# p.Xaa-by-p.Xaa: reading a minibinder interface on an ArsR-type HTH domain

The binder covers a helical face of the target that mixes two characters: a greasy groove lined with leucine, phenylalanine, valine and methionine, and a rim of positively charged arginines. The target is an HTH arsR-type domain-containing protein, and the binder is a 73-residue minibinder. Nothing here was tested at the bench: structures and binding effects alike are model predictions.

Target sequence: MTEHQTTARALAALGHDTRLAIFRLLVRAGEDALTVGEIGAHLNAAPSTLAHHLGALVDAGLIIQRRDGRNIVNRVDFDVMRATLSFLTSECCTGVSLLKETAA

Starting binder: SPEVKALLKIFKILEEILEDLEENFKDKELIEKFEKVADFIEKNAPKFPEEYKEEFKEIAKKMKEILKRIRSR

This is the structural model for those sequences.
């Protein structure tokens, strides 16, 4: 239901090289939230490009953004990550179908 | 097959994420779910087209090696 749609969108969002790189960096950061500047320094990427991809990850539910003073800090939503894994193992045949739905 | 290639990419992404989690992992429930993903890939590897079977097997193998290291800590 909504879990199916959320999982498909999460998987689709990770299918972009830049978004995957951002997500992996945030996974390694764990509970430490990173600013756009910190992410940019690690990935050698422009803030405006990162803001676009971070927005897509937020829209997919994979990361949470919070305002911290003048900065936006980013961290992984591990609840969504856990839900995504649960879906894949319980719905193996529909996992591929969900990717088609998000691509269409 | 585009569908099988997409599934392969998904599982490769999950393997890479698991590698990142190994460094300071604390979430036992998440590790258990990764174990189920690795088992799912291994169980279903014979069902994939021949040209992809080895890639799926390697992903499952690498995931299980990582998971074994995590559990031994």
């Amino acid at each position: 239901m909504t879990e199916h749609q959320t999982t498909a969108r999460a998987l689709a969002a990770l299918g972009h090289d830049t978004r995957l790189a951002i997500f992996r960096l945030l996974v390694r950061a764990g509970e430490d939230a990173l600013t756009v500047g910190e992410i940019g320094a690690h990935l050698n990427a422009a803030p405006s490009t990162l803001a676009h991809h971070l927005g897509a990850l937020v829209d997919a539910g994979l990361i949470i953004q919070r305002r911290d003073g003048r900065n936006i800090v980013n961290r992984v939503d591990f609840d969504v990550m856990r839900a995504t894994l649960s879906f894949l193992t319980s719905e193996c045949c529909t996992g591929v179908s969900l990717l088609k739905e998000t691509a269409a | 097959s585009p569908e099988v290639k997409a599934l392969l990419k998904i599982f490769k992404i999950l393997e890479e994420i698991l590698e990142d989690l190994e460094e300071n992992f604390k979430d036992k429930e998440l590790i258990e779910k990764f174990e189920k993903v690795a088992d799912f890939i291994e169980k279903n590897a014979p069902k994939f087209p021949e040209e992809y079977k080895e890639e799926f097997k390697e992903i499952a193998k690498k995931m299980k090696e990582i998971l074994k290291r995590i559990r031994s800590r």

In the starting model, binder helix 1 supplied Ile10, Ile13, Leu14, Ile17 and Leu21 to the groove, around target Leu11, Leu14, Leu20, Phe23, Val27 and Met81. Binder Glu16, Glu19 and Asp20 paired with target Arg24, and Asp20 also with Arg28. Binder Asp27, in the loop, paired with target Arg82. Helix 2 added Leu30, Lys33, Phe34 and Val37, mostly around target Arg82 and Leu85.

Each step below edits the running best, which at first is this start.

## Step 1: p.Glu3Asp/p.Leu7Trp

Both positions are in helix 1, and neither old side chain had a steady target contact. If this pair is engineered into the binder, the model expects the target to find it an essentially unchanged partner, so the start remained the running best. Trp7 reached target Glu91, Cys92 and Leu98, while Asp3 only grazed Ser97. The binder also shifted, and Glu29 lost Arg82; gains and losses may have offset each other.

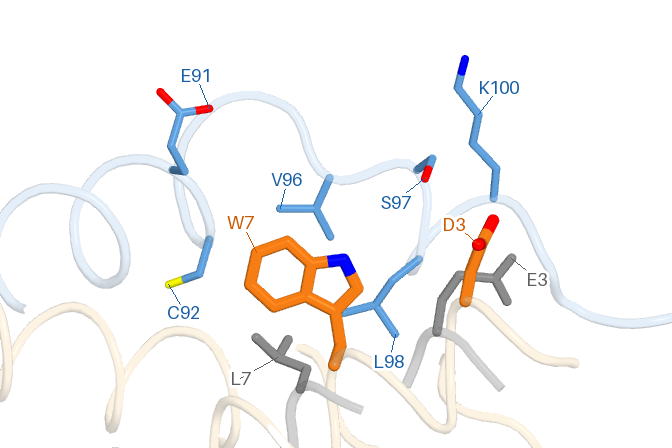
Close-up of p.Glu3Asp/p.Leu7Trp near target Glu91, Cys92 and Leu98, with old side chains gray, new ones orange and target residues blue. Only one of the repeated predictions is pictured each time, with dashes for its possible hydrogen bonds; the description keeps to bonds found in a majority of the models.

## Step 2: p.Glu29Pro/p.Phe34Leu

Both edits fall in helix 2. Glu29 lay against target Arg82, and Phe34 against Leu85. Predicted engagement of the target by this variant waned sharply, and the start was kept. The model could not settle on a placement, so there are no new contacts to read. Losing a negative charge beside an arginine and trimming an aromatic ring could both hurt, but the pair can't be separated.

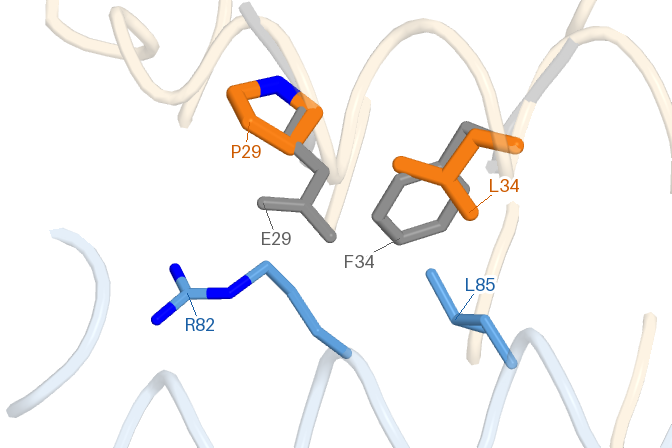
Close-up of p.Glu29Pro/p.Phe34Leu, laid onto the earlier design's pose, with target Arg82 and Leu85.

## Step 3: p.Ala6Trp/p.Leu30Phe

Ala6, in helix 1, had no steady contact. Leu30, in helix 2, sat among target Phe78, Met81 and Arg82. If these edits are applied, binding is predicted to go down, and the start was retained. Trp6 found target Leu11, and Phe30 kept all its neighbors and added Leu85, while Glu29 lost Arg82. The contacts don't really explain the drop; the added bulk may simply fit poorly.

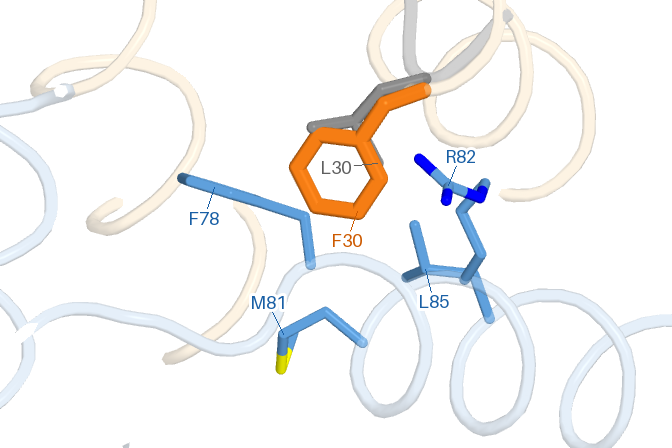
Close-up of p.Leu30Phe with target Phe78, Met81, Arg82 and Leu85.

## Step 4: p.Glu16Arg/p.Leu30Gln

Glu16, in helix 1, held a salt bridge with target Arg24; Leu30 still filled its spot by Phe78, Met81 and Arg82. If this pair is engineered in, the target is predicted to find the binder a much looser partner. The start stayed on as the running best. No trustworthy placement emerged. Arg16 would put like charge near Arg24, and Gln30 would put a polar group in a greasy spot, so either could plausibly contribute.

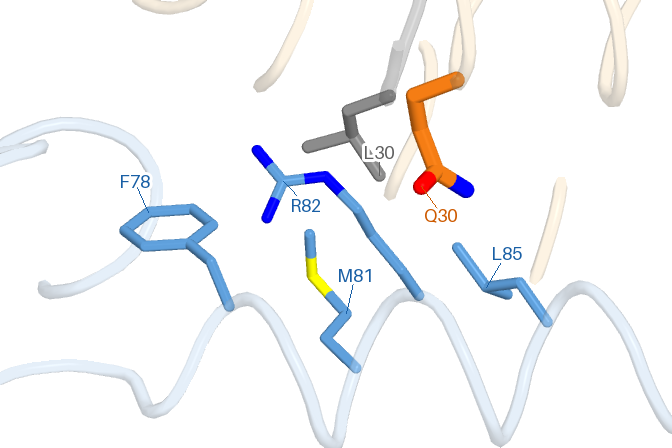
Close-up of p.Leu30Gln with target Phe78, Met81, Arg82 and Leu85.

## Step 5: p.Glu3Asn/p.Lys36Arg

Glu3 had no steady contact, and Lys36, in helix 2, only brushed target Thr89. Predicted engagement by this variant intensified, and it became the new running best. Asn3 now hydrogen-bonded to target Glu101, while Arg36 made only a light contact with Cys93. The binder shifted too: Leu14 moved toward Leu88 and Thr89, Ile17 gained Leu85, and Leu30 lost Phe78. Removing a negative charge near Glu101 may have helped, though Arg36 came along with it.

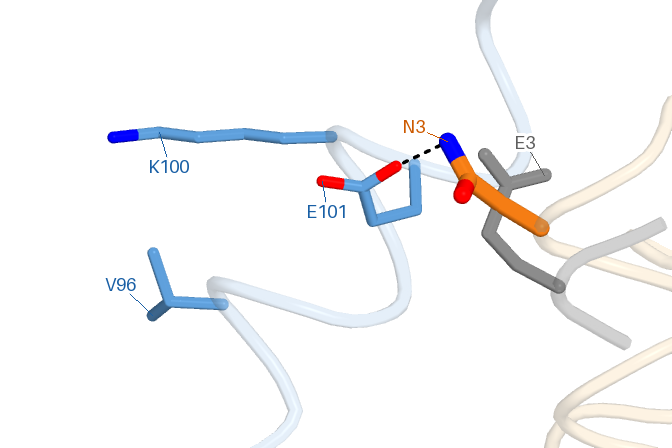
Close-up of p.Glu3Asn with target Val96, Lys100 and Glu101.

## Step 6: p.Leu21Met/p.Glu29Asp

In the running best, Leu21 of helix 1 touched target Val27 and Met81, and Glu29 of helix 2 touched nothing steadily. If these edits are applied, binding is predicted to go up, and both were carried forward. Met21 kept Val27 but not Met81, and Asp29 formed a salt bridge with Arg82. Another shift restored Leu14 to Leu85 and Leu30 to Phe78. The new pairing of opposite charges is a likely contributor, not a proven one.

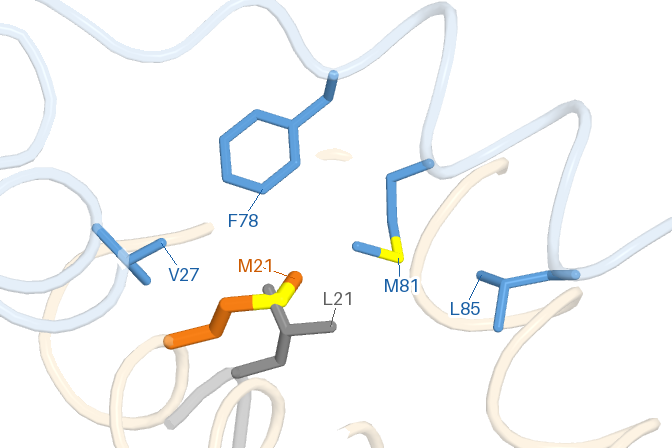
Close-up of p.Leu21Met with target Val27, Phe78, Met81 and Leu85.

## Step 7: p.Asp20Leu/p.Asp29Thr

Asp20, in helix 1, bridged target Arg24 and Arg28 and lay along Val27; Asp29 bridged Arg82. If this pair is engineered in, the model expects the target to find a far looser partner. The step 6 design stood. The variant had no reliable placement. Both edits remove a negative charge that faced arginine, which probably matters, though the share of each is unknown.

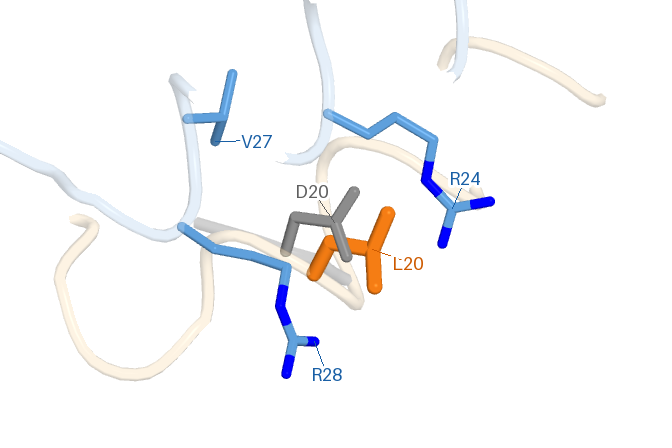
Close-up of p.Asp20Leu, laid onto the earlier design's pose, with target Arg24, Val27 and Arg28.

## Step 8: p.Phe25Leu/p.Leu30Val

Phe25, in the loop, touched target Phe78, and Leu30 touched Phe78 and Arg82. Predicted engagement waned badly, leaving the running best as it was. Leu25 had no steady contact and Val30 kept only Arg82, so both lost Phe78. Lys9 and Asn24 also lost hydrogen bonds to the target's backbone. Smaller side chains probably left the area around Phe78 underfilled.

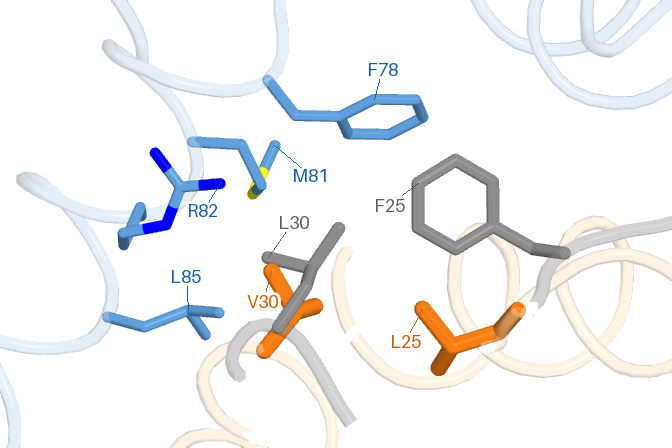
Close-up of p.Phe25Leu/p.Leu30Val with target Phe78, Met81, Arg82 and Leu85.

## Step 9: p.Asn24Lys/p.Phe25Asn/p.Phe40Met/p.Ile66Ala

Asn24, in the loop, hydrogen-bonded to the backbone of target Arg28, and its neighbor Phe25 touched Phe78. Phe40, in helix 2, only skimmed the stretch from Leu88 to Gly95. Ile66, in helix 3, was away from the target. If all four are applied, binding is predicted to go up, and all four were carried forward. Lys24 made a salt bridge with Asp32, and Met40 settled against Leu88, Thr89 and Cys92. Asn25 kept only a faint touch on Phe78, and Ala66 had no contact. The opposite charges at Lys24 and Asp32 may have helped, but no single edit can take the credit.

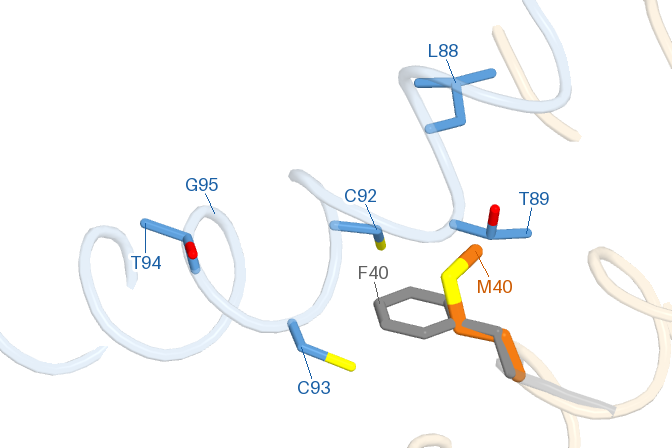
Close-up of p.Phe40Met with target Leu88, Thr89, Cys92 and Cys93.

## Step 10: p.Asp20Tyr/p.Met21Pro

Asp20 still bridged Arg24 and Arg28, and Met21 beside it touched Val27. If this pair is engineered in, the target is predicted to find it a much looser partner, so the step 9 design held. No dependable placement came out. Tyr20 lacks the negative charge that met two arginines, and proline tends to disrupt a helix, so both edits are suspects.

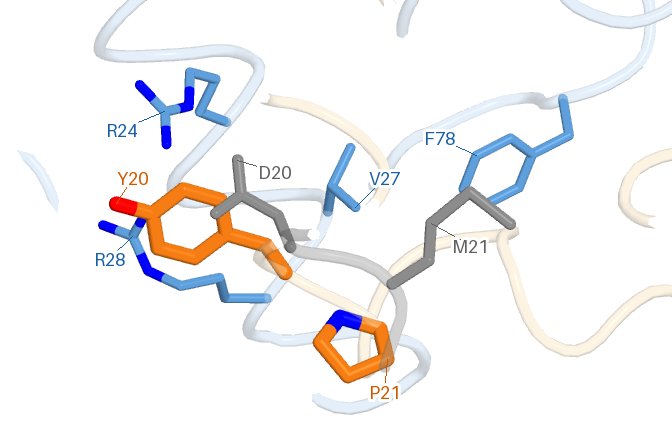
Close-up of p.Asp20Tyr/p.Met21Pro, laid onto the earlier design's pose, with target Arg24, Val27, Arg28 and Phe78.

## Step 11: p.Leu7Tyr/p.Glu16Lys

Leu7 now touched target Cys92, and Glu16 kept its salt bridge with Arg24. Predicted engagement waned, and the running best was unchanged. Tyr7 still met Cys92; Lys16 stayed near Arg24 without the salt bridge. Like charges there offer a plausible reason, although Leu14 and Phe34 also lost Met81.

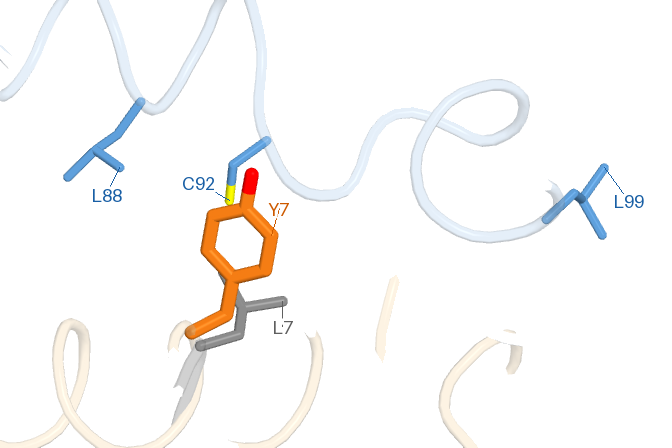
Close-up of p.Leu7Tyr with target Leu88, Cys92 and Leu99.

## Step 12: p.Asn3Leu/p.Glu16Phe/p.Ile17Trp/p.Val37Ile

Asn3 now lay against target Leu99, Glu16 paired with Arg24, Ile17 touched Phe23, and Val37 touched Leu85 and Thr89. If all four are applied, binding is predicted to go down steeply, and none was kept. Trp17 spread across Leu14, Phe23, Met81 and Thr84, and Leu3 moved to Thr102. Phe16 kept contact with Arg24 but lost the salt bridge, Ile37 lost Leu85, and Asp20 lost its pairing with Arg28. The large Trp17 may have disturbed its surroundings, but four edits blur the cause.

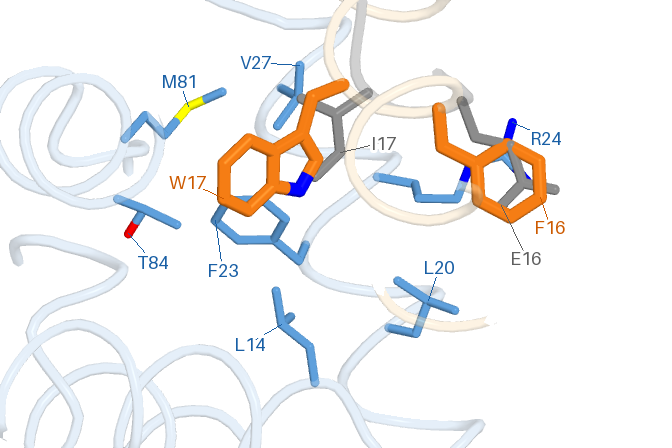
Close-up of p.Glu16Phe/p.Ile17Trp with target Leu14, Phe23, Arg24, Met81 and Thr84.

## Step 13: p.Glu16Phe/p.Asp27Ser

Glu16 paired with Arg24, and Asp27, in the loop, with Arg82. If this pair is engineered in, the model expects the target to find a looser partner, and the running best stayed put. Phe16 still rested on Arg24, and Ser27 swapped its salt bridge for a hydrogen bond to Arg82. Two charge pairings were gone, which may account for the drop.

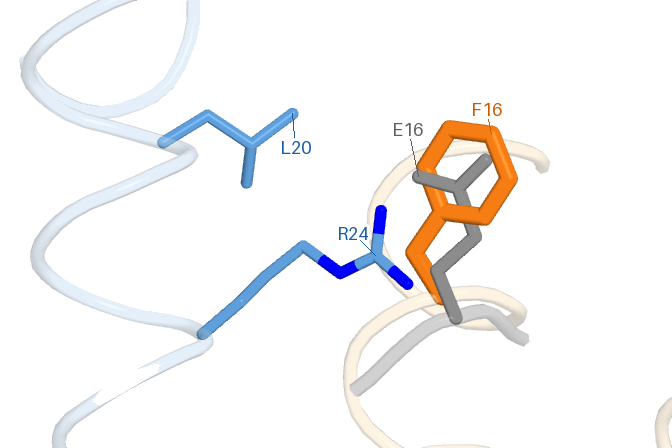
Close-up of p.Glu16Phe with target Leu20 and Arg24.

## Step 14: p.Ile13Asn/p.Lys24Leu/p.Met40Gln/p.Phe48Leu

Ile13 sat between target Leu14 and Leu20, Lys24 paired with Asp32, Met40 covered Leu88, Thr89 and Cys92, and Phe48, in a loop, touched Val96. Predicted engagement waned severely; the step 9 design remained in place. The model gave no firm placement. Polar Asn13 among leucines is one likely problem, but the other edits also gave up charge, greasiness or size.

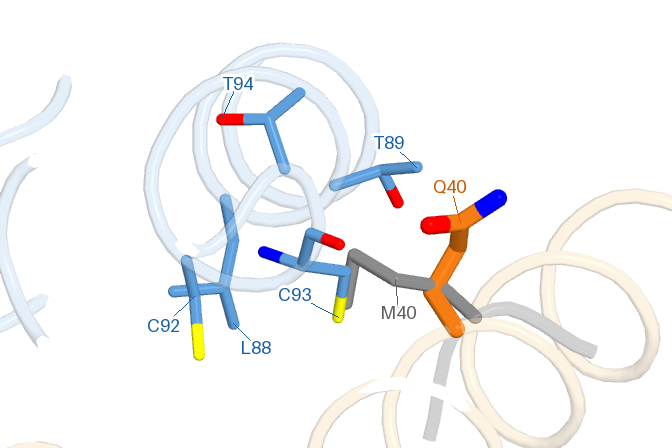
Close-up of p.Met40Gln with target Leu88, Thr89, Cys92 and Cys93.

## Step 15: p.Ile10Phe/p.Asp20Trp

Ile10 touched target Leu11, and Asp20 held Arg24 and Arg28. If both are applied, binding is predicted to go down by a wide margin, and neither was kept. Phe10 gained Leu14, Thr84 and Leu88, yet Trp20 kept only Arg28, without a salt bridge, and Lys24 lost Asp32. The missing charge at position 20 likely outweighed the extra greasy contact.

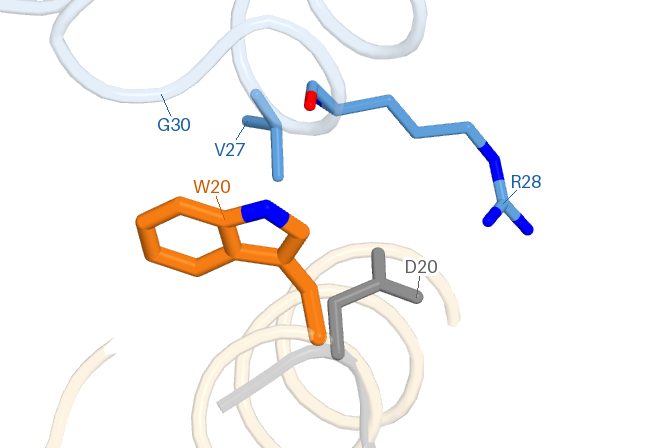
Close-up of p.Asp20Trp, with the old binder laid onto the new pose, near target Val27, Arg28 and Gly30.

## Step 16: p.Asn3Glu/p.Glu16Leu

Asn3 touched Leu99, and Glu16 paired with Arg24. If this pair is engineered in, the target is predicted to find it a practically unchanged partner, so the running best was not replaced. Glu3 had no steady contact, and Leu16 stayed against Arg24 without a salt bridge. Greasy contact may partly stand in for charge at position 16.

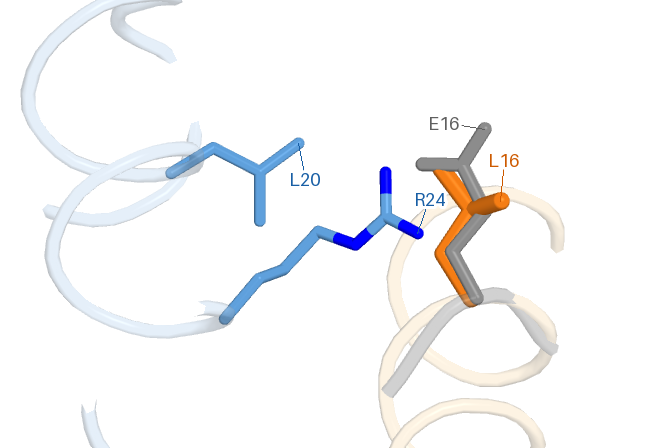
Close-up of p.Glu16Leu with target Leu20 and Arg24.

## Step 17: p.Lys24Arg/p.Asn44Gln

Lys24 paired with Asp32, while Asn44, in helix 2, had only slight contact with Cys93 and Val96. Predicted engagement persisted essentially unchanged, and the step 9 design was kept. Arg24 held Asp32 and added a hydrogen bond to the backbone of Ala29; Gln44 lightly met Gly95 and Val96. Both versions of position 24 carry the positive charge, which probably explains the similarity.

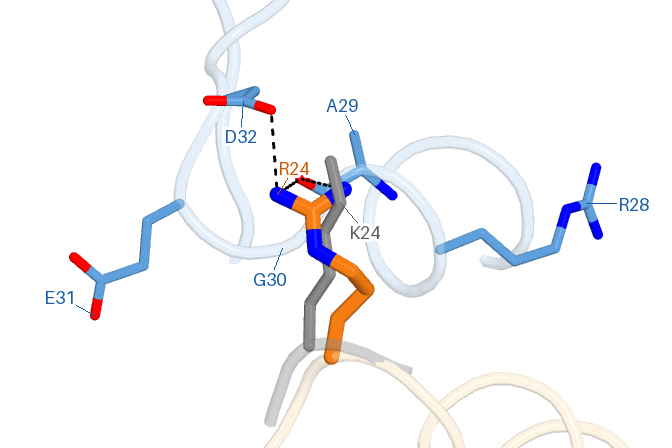
Close-up of p.Lys24Arg with target Arg28, Ala29, Gly30 and Asp32.

## The best design overall

The step 9 design finished as the overall best, predicted to bind far better than the start. It carries p.Glu3Asn, p.Leu21Met, p.Asn24Lys, p.Phe25Asn, p.Glu29Asp, p.Lys36Arg, p.Phe40Met and p.Ile66Ala.

Final binder: SPNVKALLKIFKILEEILEDMEEKNKDKDLIEKFERVADMIEKNAPKFPEEYKEEFKEIAKKMKEALKRIRSR

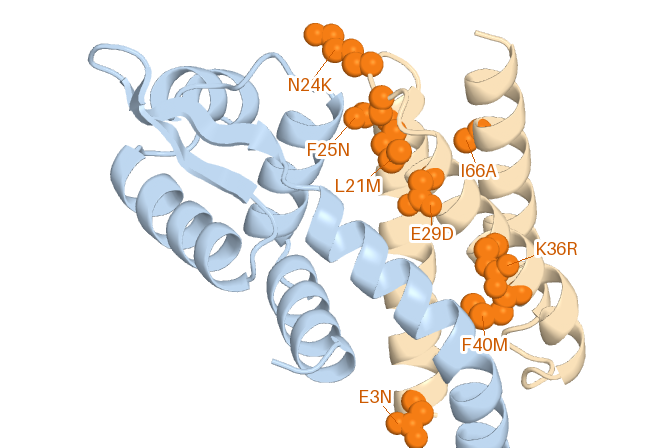
The whole final complex, with the target pale blue, the binder pale orange and side chains that differ from the start as orange spheres.

## What this target wants from a binder

The predictions favor a greasy ridge on helix 1, with Ile10, Ile13, Leu14 and Ile17 facing target Leu11, Leu14, Leu20, Phe23, Met81 and Leu85. On helix 2, Leu30 looks well sized for Phe78 and Arg82: Phe, Gln and Val variants all fared worse, though always alongside another edit. Met40 suits the patch of Leu88, Thr89 and Cys92.

Around that ridge, the arginines favor acids. Asp20, facing Arg24 and Arg28, has the most consistent case: Leu, Tyr and Trp variants all fell far behind, again never alone. Asp27 facing Arg82 fits the same idea. Glu16 is less strict, since Leu held level in one pairing while Arg, Lys and Phe variants did worse. Near Asp32 the preference flips, and Lys or Arg at position 24 serves about equally well.

Position 3 is softer: Asn arrived with a gain, but a later return to Glu, paired with Leu16, cost little. The predictions advise against positive charge facing the arginines, polar groups in the greasy groove, and proline within helix 1. They also caution that extra contact from a bulky aromatic, as with Trp17 or Phe10, doesn't guarantee better predicted binding.